# Side-chain replacements in a minibinder against a hemerythrin-like protein

The target was a hemerythrin-like domain-containing protein from Myxococcota.

Target sequence: MVHPLQELAHDHRELSGLLLAVRDALARIERGQSKLDDELHEIRDGIEVFREALLEHFAREQEGLLPFVLTRLPNVDKRVDQLITEHDHIAEVLTTLVKALGGVDAGGELTTFRAALARFEELYASHSKAELAFLAEVADALTTDPAATEQLRALLDEP

Starting binder, 64 residues: SLPKGHFRAYMRLLFWYLEHKDDLDDDDADDDQKEKVRKSKIILKEMKKKIEENVPELKRMKNQ

Modelled complex:
């Protein structure tokens, strides 16, 4: 049986992989290994898939994990508040990246997109690190409580 | 607490708003589009208020 916290942590691997694929496409263009026009649909699709996966991941946290930990664990309030605030900020920076890509599609400079991607990568990496550390703390707190673990699974799996 | 799907709907509208908010400052943008942007901002504030109210409610339940 896969622990529900491991499923949430696995989301970070998938999200990081999607973001890396966008980075790799940009790197190919900058090395002269491909043309911008040949990579644009892959970059756009990658960012769109990333945004949908991120939204679903944040929803599972906001509607499942965070309510669970707030009602059952001590000393999590500050960390929960920080994660919630970070989700809105990440949406803002991701939208700046999406807009920068729109500028490239309209014939604009790749420089703006490159800078926006770097900024988003740094923000997302920082958030991912903080969240994975929090998940590890929750997992440690739940080590001997299989009933609580199953309650969390039900919250995360509800349609 | 939050209804299932509330945060997902909030984030979808937030992404849309963030992509289009500059239309309010664009004299060439369609008036119907500007009105949609204004309405979305109001709805987002209401949805975020519910999200923010859910956290204090959950903290109060923990102390009971």
């Amino acid at each position: 049986m896969v622990h529900p916290l491991q499923e949430l942590a696995h989301d970070h691997r998938e999200l990081s992989g999607l973001l890396l694929a966008v980075r790799d496409a940009l790197a190919r263009i900058e090395r002269g290994q491909s043309k911008l026009d040949d990579e644009l649909h892959e970059i756009r699709d990658g960012i769109e898939v990333f945004r949908e996966a991120l939204l679903e991941h944040f929803a599972r946290e906001q509607e499942g994990l965070l309510p669970f930990v707030l009602t059952r664990l001590p000393n999590v309030d500050k960390r929960v508040d920080q994660l919630i605030t970070e989700h809105d900020h990440i949406a803002e920076v991701l939208t700046t990246l999406v807009k920068a890509l729109g500028g490239v599609d309209a014939g604009g400079e790749l420089t703006t997109f490159r800078a926006a991607l770097a900024r988003f990568e740094e923000l997302y990496a920082s958030h991912s690190k903080a969240e994975l550390a929090f998940l590890a703390e929750v997992a440690d707190a739940l080590t001997t409580d299989p009933a609580a673990t199953e309650q969390l699974r039900a919250l995360l799996d509800e349609p | 607490s939050l209804p299932k799907g509330h945060f997902r709907a909030y984030m979808r509208l937030l992404f849309w708003y963030l992509e289009h908010k500059d239309d309010l400052d664009d004299d060439d943008a369609d008036d119907d589009q500007k009105e949609k942007v204004r309405k979305s901002k109001i709805i987002l504030k209401e949805m975020k208020k519910k999200i923010e109210e859910n956290v204090p409610e959950l903290k109060r339940m923990k102390n009971q």

The site was largely helical. The binder's first helix lay against target Leu55, Phe58 and Ala91, amid charged side chains. Its second helix met target Pro67, Leu70, Thr71, Asp77 and Asp81, while its N-terminal loop reached target Glu158 and Pro159.

All structures and outcomes here were computed, not measured. Each variant was built on and compared with the best design so far, called the reference. Replacements always name binder residues.

## Lys4Gln/Phe7Tyr

This pair was predicted to diminish binding. Gln4 lost the lysine's hydrogen bonds to the backbone of target Glu158 and Pro159, while Tyr7 kept the phenylalanine's contacts, including target Phe58 and Glu63. That suggested position 4 was responsible, though neither replacement was isolated.

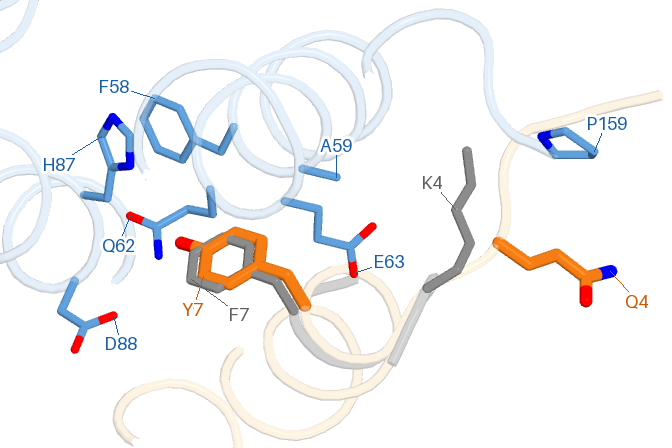
Lys4Gln/Phe7Tyr near target Phe58, Glu63 and Pro159, with old side chains gray, new ones orange and target residues blue. The close-ups each come from a single predicted structure, whose polar contacts are dashed; a bond that most other predictions lack is treated as absent in the text.

## Lys4Ile

Predicted affinity decreased sharply. Isoleucine's side chain cannot hydrogen-bond, and it merely grazed target Pro159, which lysine had engaged along with Glu158. Binder Leu58 also left its hydrophobic patch. A positive charge probably suited this acidic end of the target.

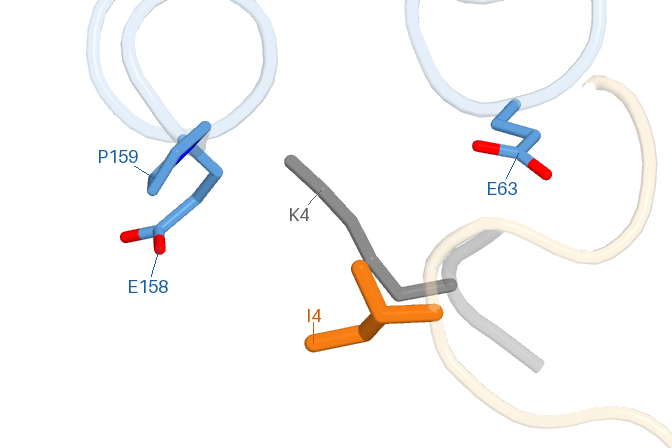
Lys4Ile with target Glu63, Glu158 and Pro159.

## Leu18Met

Methionine was predicted to diminish binding greatly. It kept leucine's contacts with target Glu92, Thr95 and Lys99 but lost Ala91, and the second helix slipped from target Thr71. Branched leucine may have fitted this surface better than a flexible chain.

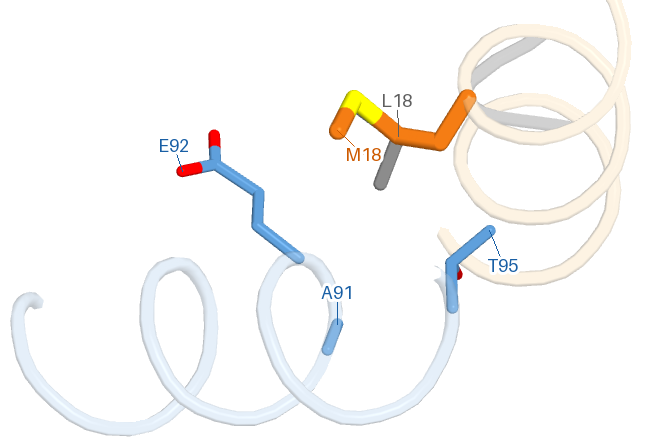
Leu18Met with target Ala91, Glu92 and Thr95.

## Lys62Arg

Arginine was predicted to boost binding. It retained the salt bridge to target Asp77 and hydrogen bonds to the backbone of Leu70 and Leu73, while its packing shifted from Leu70 toward Pro74. Its broad guanidinium group may have reached these oxygens more easily. This variant became the reference.

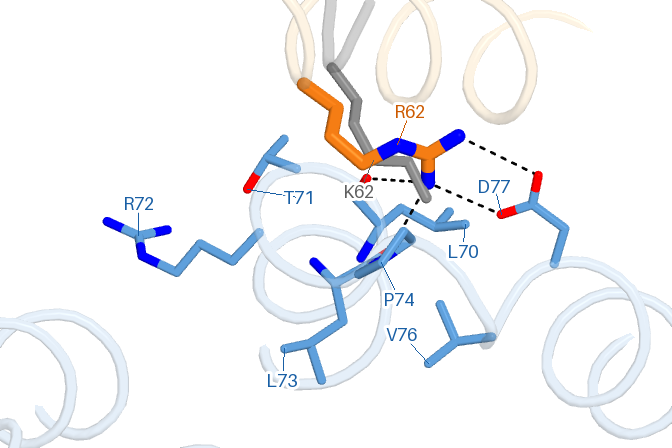
Lys62Arg with target Leu70, Leu73, Pro74 and Asp77.

## Met61Gln/Arg62Lys

Together, these replacements decreased predicted affinity. Met61 had only brushed target Thr71, and Gln61 made no lasting contact. The restored lysine held none of arginine's partners, including target Asp77, making position 62 the likelier cause.

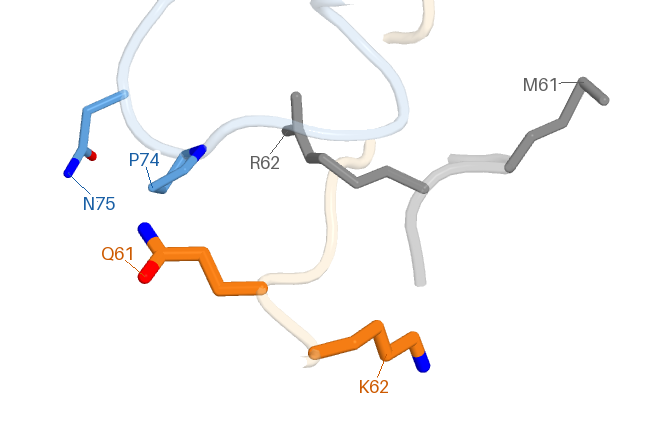
Met61Gln/Arg62Lys near target Pro74 and Asn75, with the old binder laid onto the new pose.

## Tyr10Trp

Predicted affinity decreased with tryptophan. Tyrosine had rested against target Asp88 and hydrogen-bonded to it, whereas the larger ring found no stable partner. The hydroxyl was probably well placed for that carboxylate.

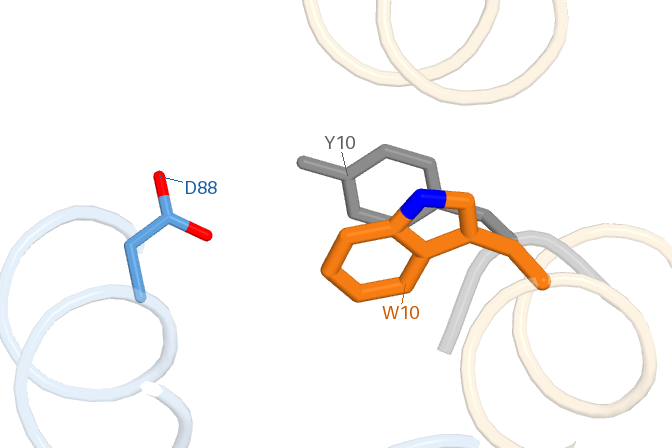
Tyr10Trp with target Asp88.

## Lys59Glu

This charge reversal was predicted to diminish binding severely. Lysine had lain against target Leu70 and formed salt bridges with Asp77 and Asp81. Glutamate kept none of this, presumably repelled by the aspartates, and neighboring binder Leu58 lost packing too.

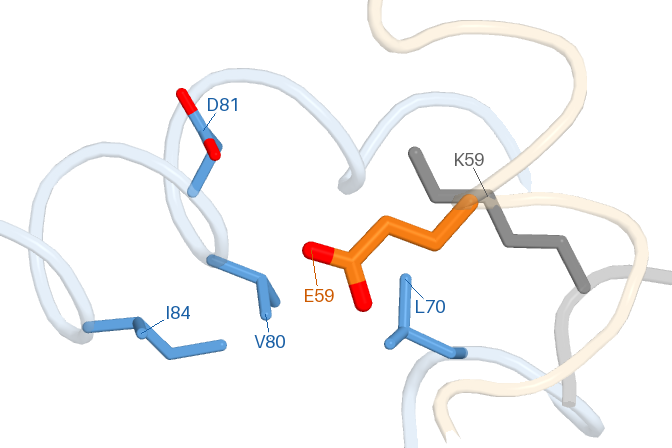
Lys59Glu near target Leu70 and Asp81, with the old binder laid onto the new pose.

## Met11Leu/Pro56Glu

Predicted affinity increased, and both replacements entered the reference. Leu11 packed against target Leu55 and Phe58 as methionine had. Binder Glu56 replaced a proline with no lasting contact and brought a like charge near target Asp81, while binder Lys59 lost its bridge to Asp77. These contacts did not explain the gain. Leucine may have fitted more snugly, or removing proline may have helped the helix, but neither was tested alone.

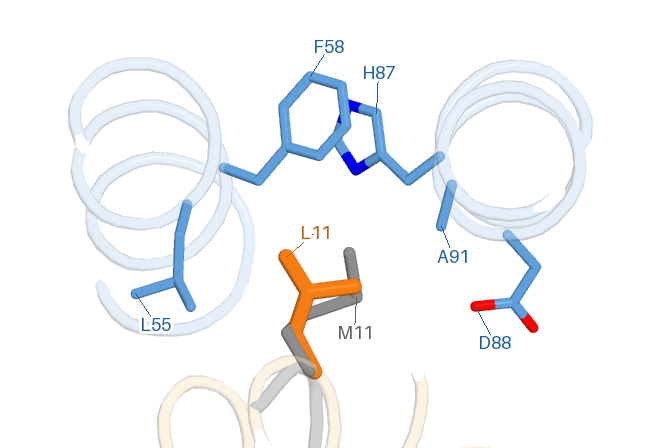
Met11Leu with target Leu55, Phe58 and Ala91.

## Asn54Asp

Predicted affinity was essentially unchanged, and the reference stayed. Neither residue engaged the target. The salt bridge between binder Lys4 and target Glu158, present in the reference, disappeared without evident cost.

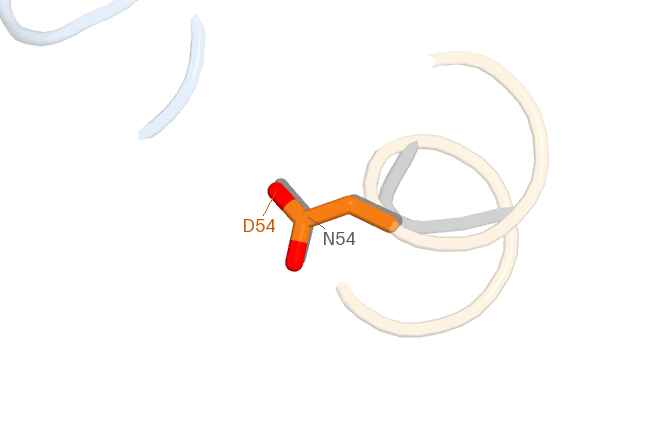
Asn54Asp, with no target residue close enough to draw.

## Arg8Trp/Leu18Gln

The combination was predicted to diminish binding. Trp8 added packing against target Ala59 but reduced the salt bridge with target Glu56 to a hydrogen bond. Polar Gln18 lost target Ala91, as methionine had, and binder Glu19 lost its bridge to target Arg51. Either replacement could have been responsible.

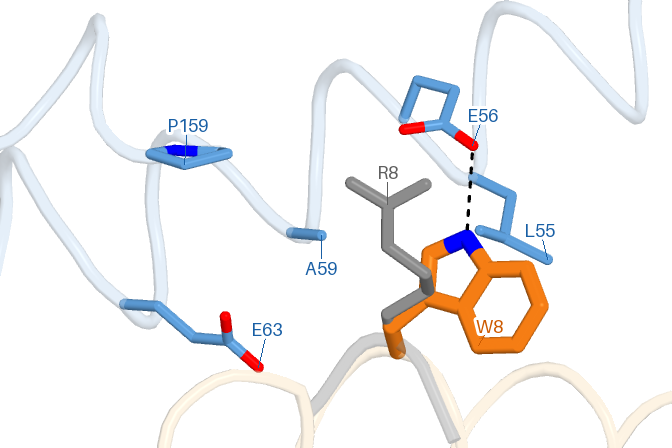
Arg8Trp with target Leu55, Glu56 and Ala59.

## Leu14Tyr

Tyrosine left predicted affinity about level and was not kept. Leucine had only skimmed target Asp88 and Ala91, whereas the ring packed against both and against Glu92, to which it also hydrogen-bonded. The cost of stripping water from those acids may have offset the added contact.

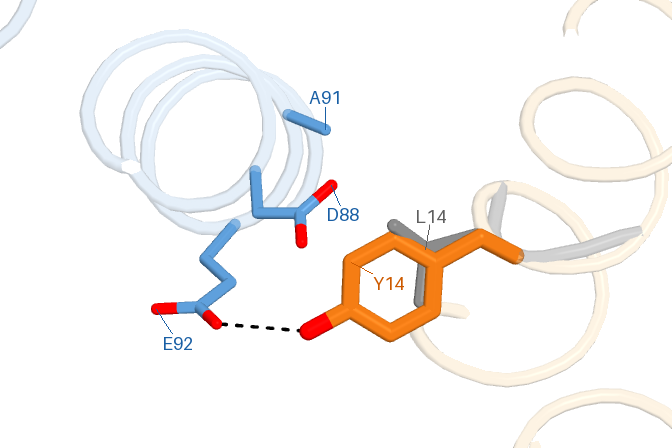
Leu14Tyr with target Asp88, Ala91 and Glu92.

## Leu58Asn

Predicted binding hardly changed, so leucine remained. Asparagine covered the same target residues, Pro67, Leu70 and Thr71, and binder Arg62 regained a hydrogen bond to the backbone of target Leu73. This patch apparently tolerated a polar side chain of similar size.

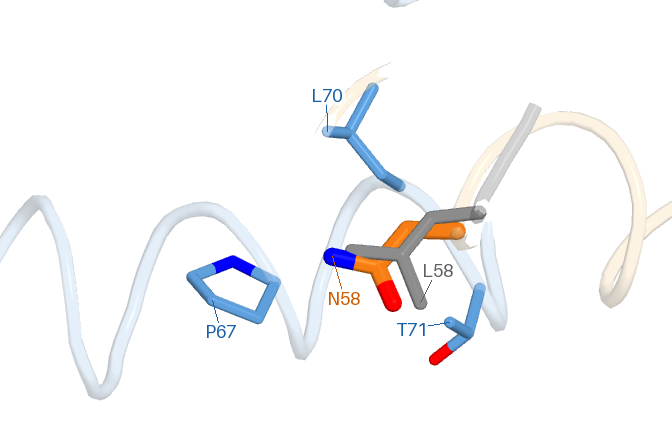
Leu58Asn with target Pro67, Leu70 and Thr71.

## Lys4Arg/Leu58Ile

These replacements had little effect on predicted affinity and were not adopted. Arg4 preserved the salt bridge to target Glu158 but lost Leu155 and Pro159. Ile58 kept target Pro67 and Leu70 but lost Thr71. Conserving charge and hydrophobicity may have been enough.

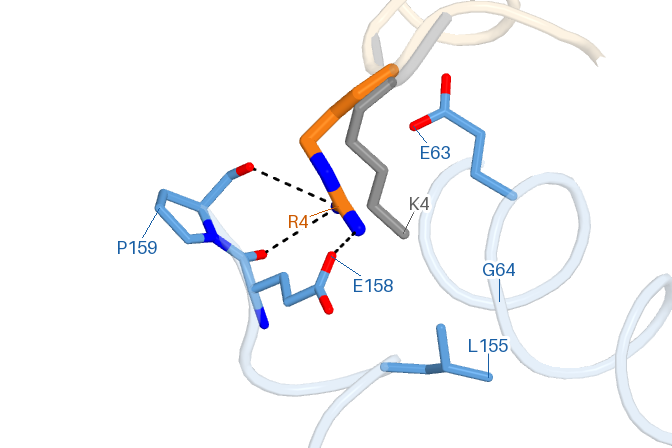
Lys4Arg with target Leu155, Glu158 and Pro159.

## Phe15Trp/Lys48Arg

A decrease in predicted affinity followed. Trp15 kept the packing against target Arg51, Leu55, Ala91 and Leu94 and added a hydrogen bond to Ala91's backbone, while Arg48 still paired with target Asp88. However, binder Leu11 lost target Phe58, and binder Leu18 lost Ala91. The larger ring may have displaced its neighbors, though its effect was not isolated.

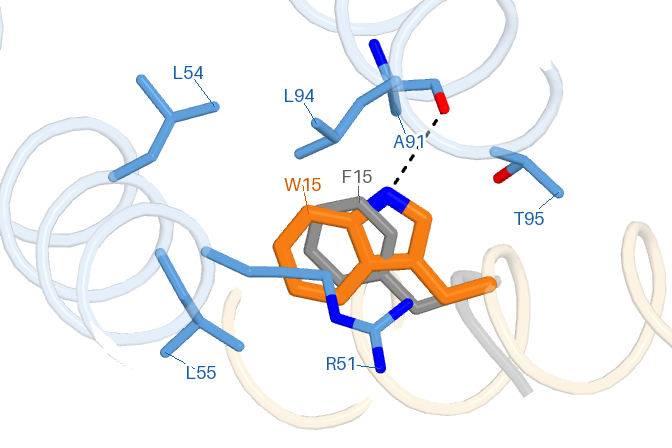
Phe15Trp with target Arg51, Leu55, Ala91 and Leu94.

## Tyr10Ile/Lys59Ile

The two isoleucines were predicted to diminish binding drastically. Ile10 lost target Asp88, and Ile59 still touched target Asp77 but lost Leu70 and the salt bridge to Asp81. The binder also shifted on the target. Both replacements removed a carboxylate's polar partner, so both plausibly contributed.

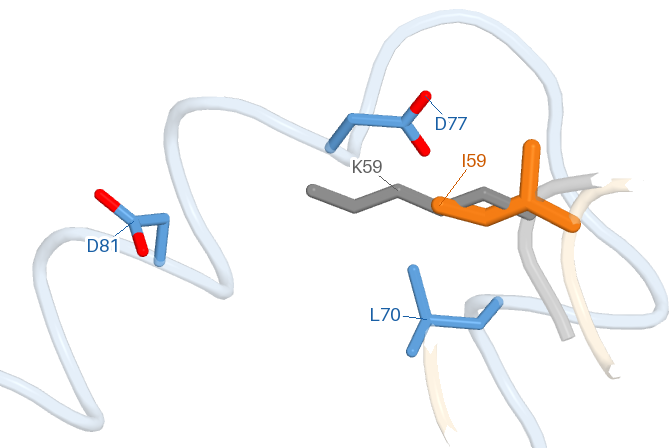
Lys59Ile with target Leu70, Asp77 and Asp81.

## Lys59Tyr/Arg62Lys

Predicted affinity decreased for this variant. Tyr59 retained packing against target Leu70 and Asp77 and hydrogen-bonded to Asp81 and the backbone of Asp77, but offered no charge. Lys62 kept the bridge to target Asp77, lost Thr71 and moved its hydrogen bond from Leu70 to Leu73. Since arginine had already outperformed lysine there, the loss could not be assigned to tyrosine alone.

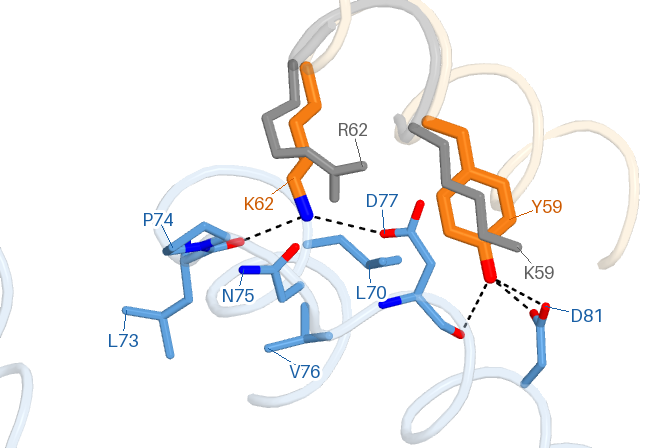
Lys59Tyr/Arg62Lys with target Leu70, Leu73, Asp77 and Asp81.

## Met61Gln

Alone, glutamine made no appreciable difference to predicted affinity and was not retained. Neither side chain stayed in contact with the target. Although the reference had since changed, this supported Arg62Lys as the cause of the earlier pair's decrease.

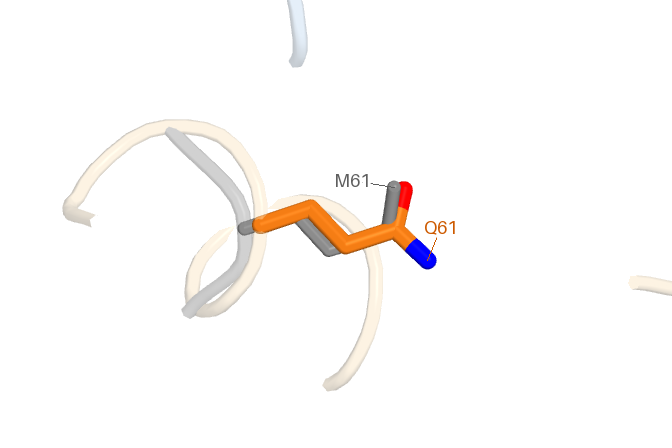
Met61Gln, with no target residue close enough to draw.

## The resulting design

The best design carried Met11Leu, Pro56Glu and Lys62Arg. It was predicted to bind far better than the starting binder, with a confidently modelled interface.

Final sequence: SLPKGHFRAYLRLLFWYLEHKDDLDDDDADDDQKEKVRKSKIILKEMKKKIEENVEELKRMRNQ

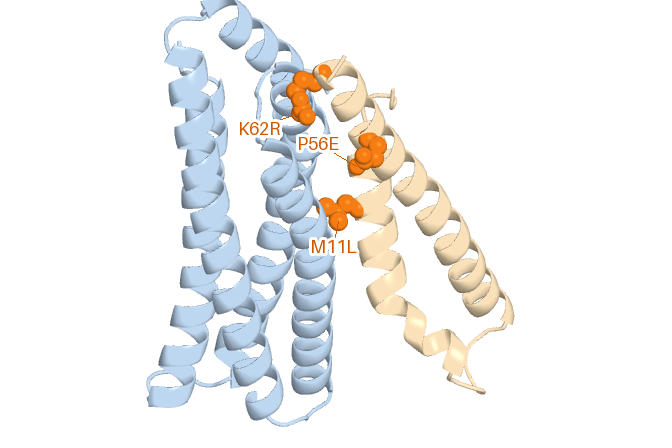
The final complex, with the target pale blue, the binder pale orange and side chains that differ from the start as orange spheres.

## What the predictions favor

Along the first helix, the predictions favored a hydrophobic strip of binder Phe7, Leu11, Phe15 and Leu18, running from target Phe58 and Leu55 to Ala91 and Thr95. Polar partners flanked it: binder Tyr10 and the second helix's Lys48 at target Asp88, binder Arg8 and Arg12 at target Glu56 and Glu52, and binder Glu19 and Asp22 at target Arg51 and Lys99. The start of this helix also offered backbone hydrogen bonds to target Glu63.

Positive charge was favored at three further binder positions: lysine or arginine at 4, facing target Glu158; lysine at 59, beside target Asp77 and Asp81; and arginine at 62, linking target Asp77 to nearby backbone. Binder positions 14, 54, 58 and 61 tolerated the alternatives tried.

The clearest things to avoid were isoleucine at binder position 4, tryptophan at 10, methionine at 18 and glutamate at 59. Larger aromatic rings added contacts at 8, 14 and 15, yet none of those variants increased predicted affinity.